# Fitting a minibinder to a DUF2442 protein

A surface that mixes aromatic rings and methionines with acidic side chains and exposed backbone poses a double problem. A binder must cover the nonpolar groups while supplying partners for any polar groups it takes away from water. The target here, a DUF2442 domain-containing protein from Campylobacterales, presented such a surface to an 81-residue minibinder.

Target sequence: MMLSIIKAEYLDSYKLSIEFSDGRSGIVDLESMVKSFKPFHSLQNKNLFSKFEVDYTIRWSDELDIAPEYLYFKAFENDQNLKPLFDEWGYVA

Starting binder: MSKKEELIEYIEKAKRKHEIAVKEKIPAYLVGGYVRNKIVELVSEIYGVDKEEFIKYLQKYLNNPEKLIEIFEELEELVKQ

Here is the predicted structure of the unmutated complex.
């Protein structure tokens, strides 16, 4: 599936509002990411977290970006119609 | 710089990012999405490969950084031929 981020907006905490290239929009909470994975620990500083660039995906630096598929999964993980897609991507055990 | 040289540079970046993911035990999908997109664009431009088919192939391995490193190593070898 061709997937990219069209637009993203910082809401509060570690939450972003995201518009995807397929026309869907959703809210994503990235708190677990910034707390659990060492490369993302600096983003616990919300001033840094909120200052991202959107270019194909969400990027905080040349070294720190995220796959749009992960954002899509986090936004829509409870959508039963998308389960086959998430299975194919390896996000469901 | 030629398109092939640019592609090799992005492949090297992707390999390094996924090597870090293996070392730090980070899911591959948390790294390199931008670099992956650049590789897909350049491969399509240089070789006429269907972007959607190529990205579907890579998407099978979003949670397998060791396999992605292997794929990018093979791709780099082909580009250098």
């Amino acid at each position: 599936m061709m997937l990219s981020i069209i637009k993203a907006e910082y809401l509060d905490s570690y939450k972003l509002s995201i518009e995807f290239s397929d026309g869907r929009s959703g809210i994503v909470d990235l708190e677990s990411m910034v707390k659990s994975f060492k490369p993302f620990h600096s983003l616990q500083n919300k001033n840094l977290f909120s200052k991202f660039e959107v270019d194909y995906t969400i990027r905080w630096s040349d070294e720190l970006d995220i796959a749009p598929e992960y954002l899509y999964f986090k936004a829509f993980e409870n959508d039963q119609n998308l389960k086959p897609l998430f299975d194919e991507w390896g996000y469901v055990a | 710089m030629s398109k092939k040289e640019e592609l090799i540079e992005y492949i090297e970046k992707a390999k390094r990012k996924h090597e870090i993911a293996v070392k730090e035990k980070i899911p591959a999908y948390l790294v390199g999405g931008y670099v992956r997109n650049k590789i897909v664009e350049l491969v399509s431009e240089i070789y006429g490969v269907d972007k959607e088919e190529f990205i579907k192939y890579l998407q099978k391995y979003l949670n397998n950084p060791e396999k992605l490193i292997e794929i990018f190593e093979e791709l780099e070898e082909l580009v250098k031929q």

All structures and effects below were computed, with each verdict resting on a predicted interface score rather than an experiment. Each variant was built on, and compared with, the best binder so far, called the working design. Mutations always refer to binder positions.

## 1. E52→K

E52→K left the score essentially unchanged, so the starting binder remained the working design. At this helix 3 position, glutamate and lysine both lay against target M2, suggesting that the contact depended little on charge.

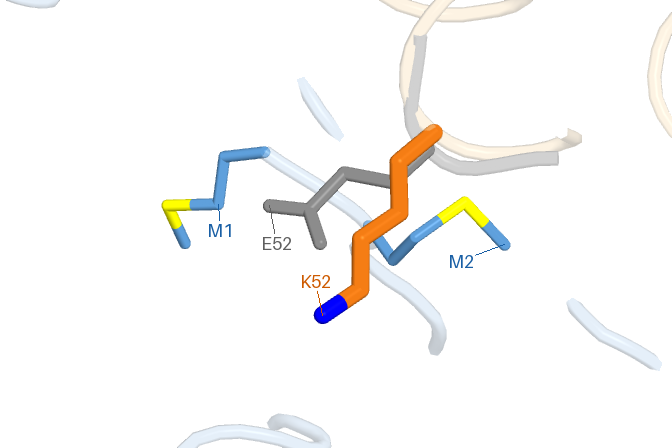
E52→K beside target M1 and M2, with the old side chain gray, the new one orange and target residues blue. Dashes in these pictures mark polar contacts in a single prediction; the text goes by what most predictions agree on, which may be fewer bonds.

## 2. E24→H

E24→H was computed to be neutral and was not kept. Either side chain only grazed target K38 from helix 1, so there was probably little to gain or lose.

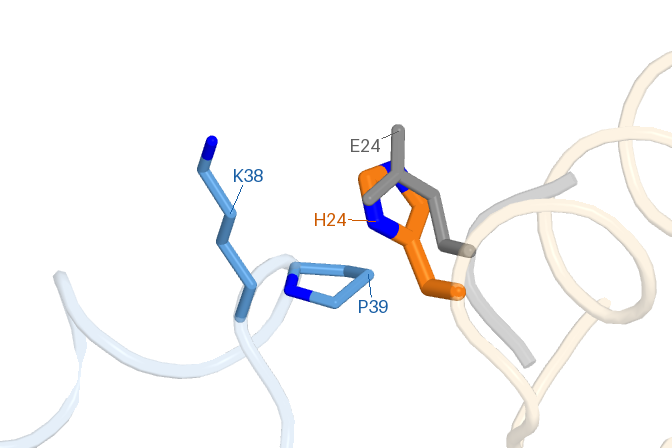
E24→H near target K38 and P39.

## 3. E24→Q + Q59→R

E24→Q + Q59→R was inferior by the score and was discarded. Binder Q24 settled against target K38 and P39. In helix 3, binder Q59 had hydrogen-bonded to target E69 and the M1 backbone while resting against E69 and W89; arginine made only a salt bridge to E69. One charge pair may have been a poor exchange for that fit, although neither mutation was tested alone.

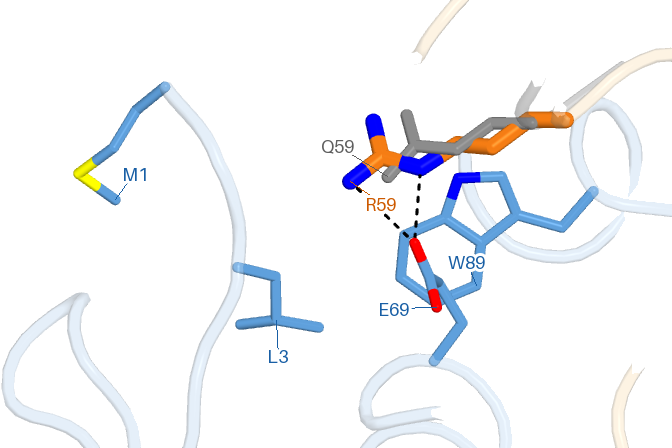
Q59→R among target M1, L3, E69 and W89.

## 4. Y34→K + N37→K

Y34→K + N37→K, both in helix 2, was computed to be unfavorable and was dropped. Binder Y34 had rested on target D55 and R59. Lysine there gained a salt bridge to D55 and a backbone hydrogen bond to target D65, but brought positive charge near R59. Binder K37 kept the contact with target Y56 and added M2, while binder R36 lost its salt bridge to target E69.

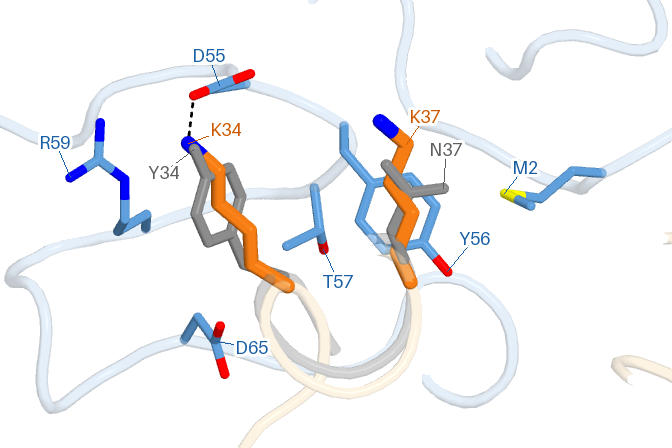
Y34→K + N37→K with target M2, D55, Y56, R59 and D65.

## 5. N37→G + L62→M

By the score, N37→G + L62→M was inferior, and the working design stood. Glycine gave up most of the contact with target Y56. Binder L62, in a loop, had pressed against target E69 and W89, whereas methionine only brushed W89. Thinner packing at either site could explain the decline.

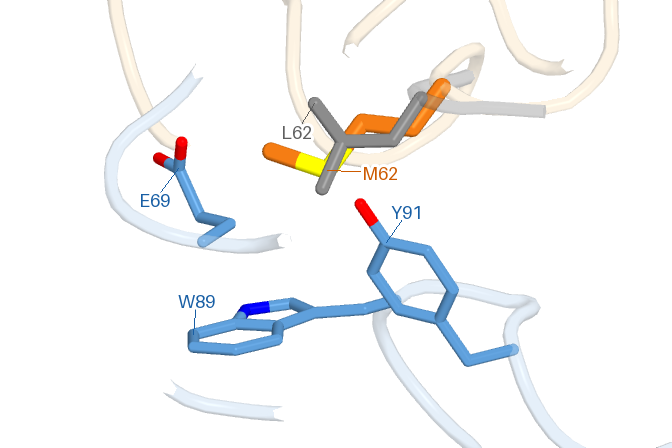
L62→M near target E69, W89 and Y91.

## 6. Y29→P + N37→F

Y29→P + N37→F was superior by the score and became the working design. In the binder loop before helix 2, P29 kept the backbone hydrogen bond with target A67 and the contact with Y70, but lost Y91. Binder F37 reached target M2 as well as Y56. Proline may have stiffened the loop and phenylalanine may have buried more surface, but their contributions could not be separated.

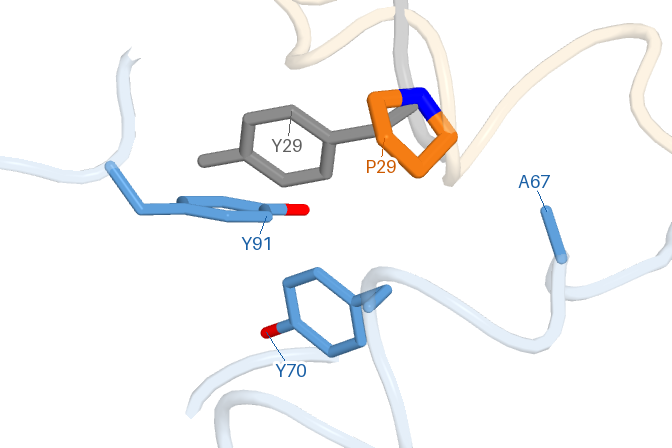
Y29→P beside target A67, Y70 and Y91.

## 7. G32→E + G33→K

G32→E + G33→K was computed to be strongly unfavorable and was rejected. Both loop glycines had made only light contact. Binder E32 added little, and although K33 formed a salt bridge with target D65, binder P29 lost target Y70. Glycine permits tight turns and close approaches, which the larger residues may have obstructed.

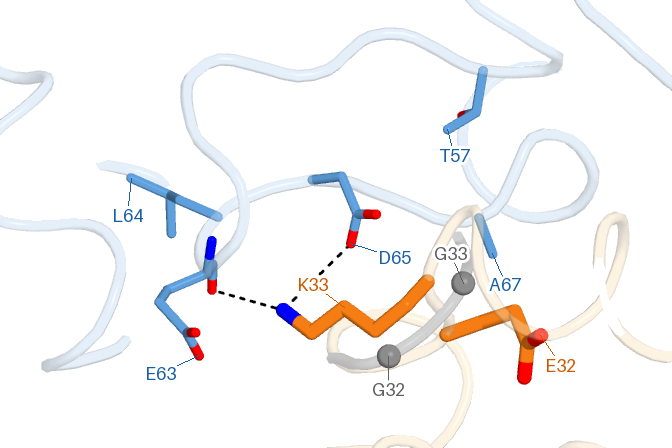
G32→E + G33→K near target T57, E63, D65 and A67.

## 8. F37→A + I55→V

F37→A + I55→V made no appreciable difference to the score and was not adopted. Binder A37 lost target M2 but still met Y56, and V55 in helix 3 retained the contact with M2. A large ring at binder position 37 therefore seemed dispensable.

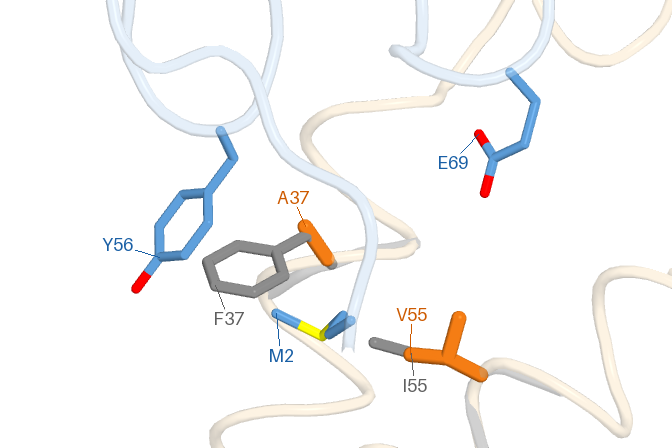
F37→A + I55→V with target M2, Y56 and E69.

## 9. I26→L + V31→R

The loop variant I26→L + V31→R was inferior by the score and was set aside. Binder I26 had covered target F37 and P39, while leucine reached only P39. Binder V31 had skimmed target D65, and arginine instead hydrogen-bonded to the target E63 backbone. Binder P29 lost its bond to target A67, and binder L30 lost target M33 and I66, suggesting a less well seated loop.

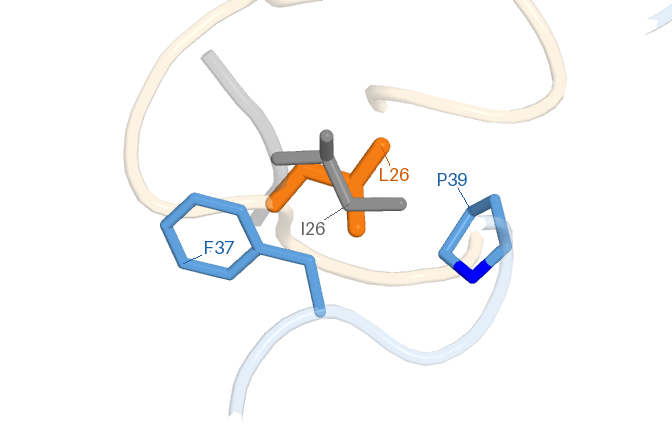
I26→L beside target F37 and P39.

## 10. F37→K

F37→K was computed to be favorable and joined P29 in the working design. Lysine stayed against target Y56 but left M2, and the binder shifted. New contacts paired binder E24, A28 and P29 with target K38, Y91 and M33, respectively, while binder K17 lost its salt bridge to target E63. The new lysine formed no salt bridge, and its own contacts did not explain the gain.

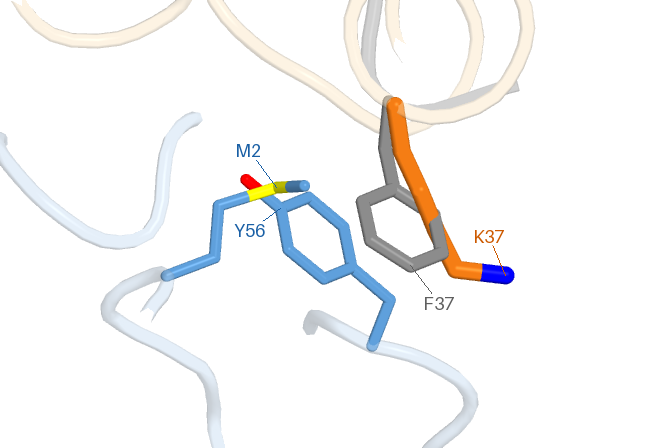
Binder F37→K beside target M2 and Y56.

## 11. Y34→K

On its own, Y34→K was inferior by the score, so tyrosine stayed. The backbone hydrogen bond to target D65 survived, but packing against target R59 gave way to a salt bridge with D55. Repulsion from nearby R59, together with the lost packing, may have outweighed that attraction in this setting.

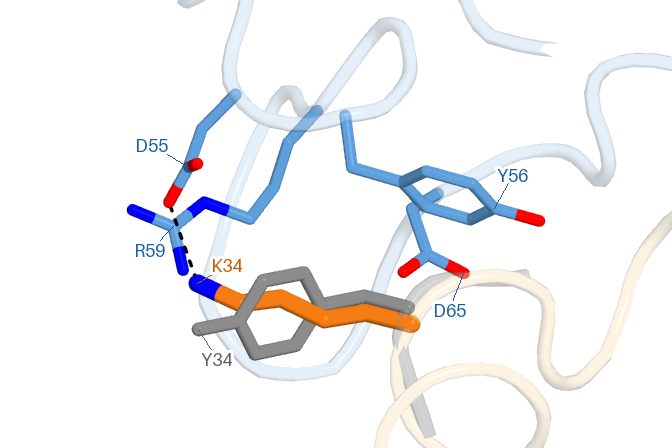
Y34→K among target D55, Y56, R59 and D65.

## 12. A28→N + Y34→K

A28→N + Y34→K scored about level with the working design and was not retained. Binder loop position 28 exchanged target Y70 and Y91 for target F37. Binder K34 again paired with target D55, now without approaching R59 closely. Compared with variant 11, asparagine appeared to offset the cost of lysine, perhaps by repositioning the loop.

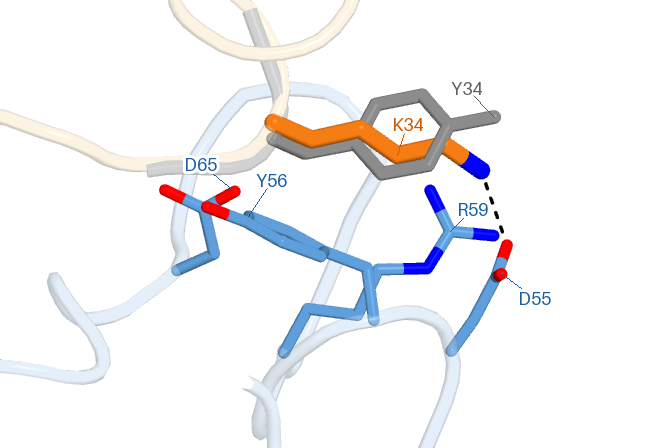
Y34→K in variant 12, with target D55, Y56, R59 and D65.

## 13. G32→I + Y34→K

G32→I + Y34→K proved superior by the score, and both mutations were carried forward. Where glycine had hardly engaged the target, binder I32 made a backbone-to-backbone hydrogen bond with target A67, and binder L30 gained target M33, F37 and I66. Binder K34 formed its salt bridge to target D55 and lay against R59 despite their like charges.

Since Y34→K alone had been unfavorable on the same background, isoleucine made the difference, possibly because its branched side chain favored a better loop shape. Whether it would help without K34 went untested.

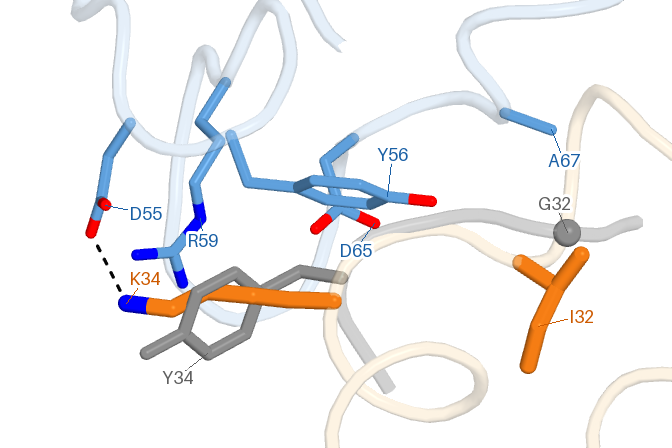
G32→I + Y34→K with target D55, R59, D65 and A67.

## 14. G33→L + K60→R

G33→L + K60→R was far inferior by the score and was abandoned. Binder L33 kept the backbone hydrogen bond to target D65 and added contacts with Y56, T57 and P68, while binder position 60 stayed peripheral, near target E88. However, binder I32 and K34 lost their backbone bonds to target A67 and D65. Bulk at position 33 plausibly pried its neighbors away, though it was not tested alone.

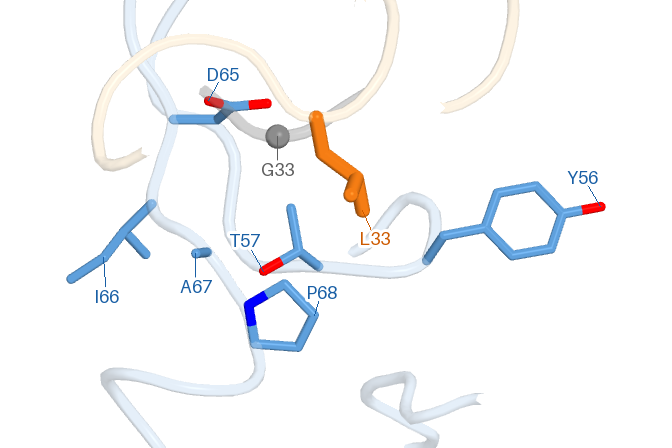
G33→L among target Y56, T57, D65, A67 and P68.

## 15. P29→V

P29→V was computed to be highly unfavorable, and proline was kept. Valine preserved the backbone bond to target A67 and the contact with Y70, even adding packing against A67. Farther away, binder L62 lost target Y91. These modest changes did not account for so large a drop; losing proline's backbone restraint was one possible cause.

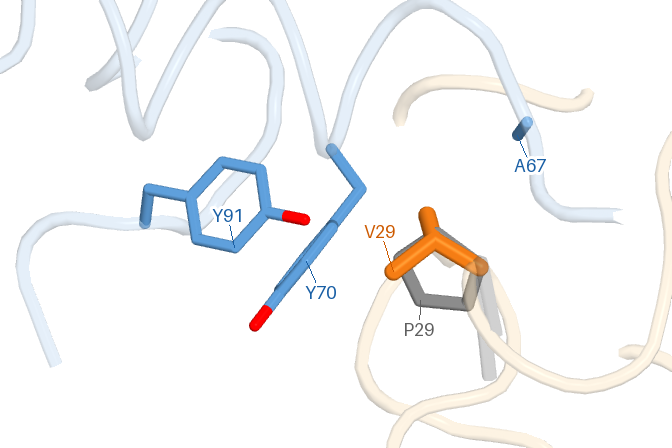
P29→V beside target A67, Y70 and Y91.

## 16. L30→E + R36→N

By the score, L30→E + R36→N was greatly inferior, and it was not kept. Binder L30 had nestled among target M33, F37, F40, I66 and Y70. Glutamate lost that nonpolar cluster and sat near the similarly charged target D65. In helix 2, binder R36 had hydrogen-bonded to target Y56 and formed a salt bridge with E69, whereas the shorter asparagine found no lasting partner. Either loss could have been costly.

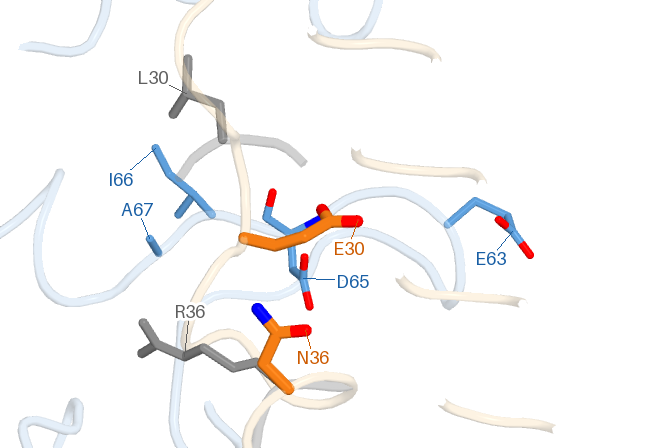
L30→E + R36→N near target E63, D65, I66 and A67, with the old binder overlaid on the new pose.

## 17. E52→Y

E52→Y was neutral by the score, leaving the working design in place. Tyrosine still lay against target M1 but lacked glutamate's hydrogen bond to its backbone. As in variant 1, this position appeared tolerant.

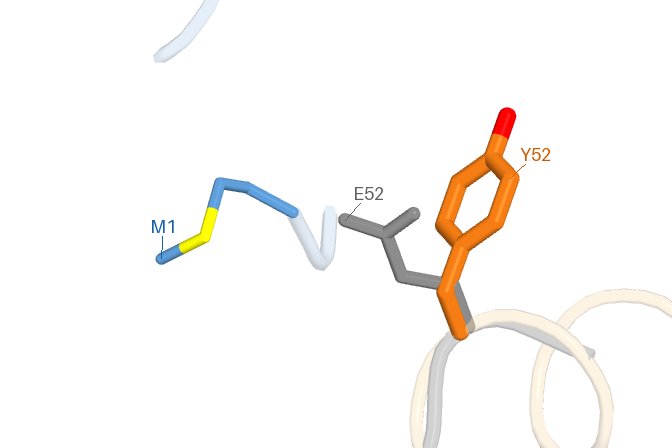
E52→Y beside target M1.

## The resulting design

Variant 13 was the best overall, carrying Y29→P + G32→I + Y34→K + N37→K. It was far superior to the start by the score, and its interface was predicted with confidence.

Final sequence: MSKKEELIEYIEKAKRKHEIAVKEKIPAPLVIGKVRKKIVELVSEIYGVDKEEFIKYLQKYLNNPEKLIEIFEELEELVKQ

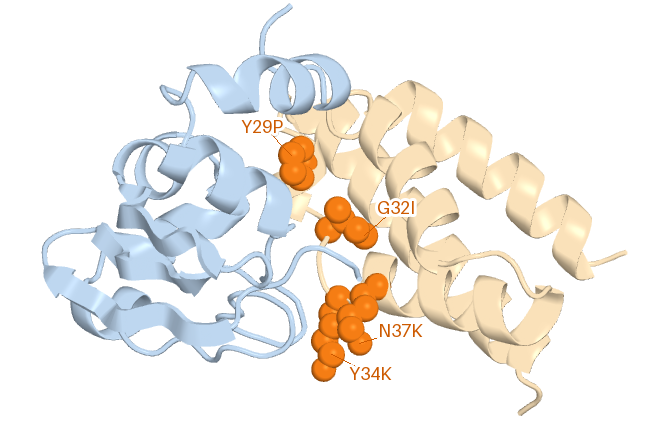
The final complex, with the target pale blue, the binder pale orange and side chains that differ from the start shown as orange spheres.

## What this target wanted from a binder

The predictions favored a closely fitted, largely nonpolar loop. Binder I26 and P27 covered target F37, and binder L30 occupied the cluster around target F40 and Y70. Proline at binder position 29, isoleucine at 32 and glycine at 33 appeared to support backbone hydrogen bonds to target A67 and D65.

In helix 2, the favored design used binder R36 to reach target Y56 and E69, with lysine preferred to phenylalanine at position 37. Binder K34, facing target D55, was part of a gain only alongside I32. Farther along, binder V40 and I55 supplied nonpolar contact with target M2, while the binder's neutral, polar Q59 and nonpolar L62 met target E69 and W89. Binder position 52 accepted quite different side chains.

The predictions disfavored replacing binder P29 with valine, as well as the paired mutations that put bulk at position 33 or combined charge at 30 with a shorter side chain at 36. A new salt bridge or extra contact was no assurance of a computed gain when existing packing or backbone hydrogen bonds were lost along the way.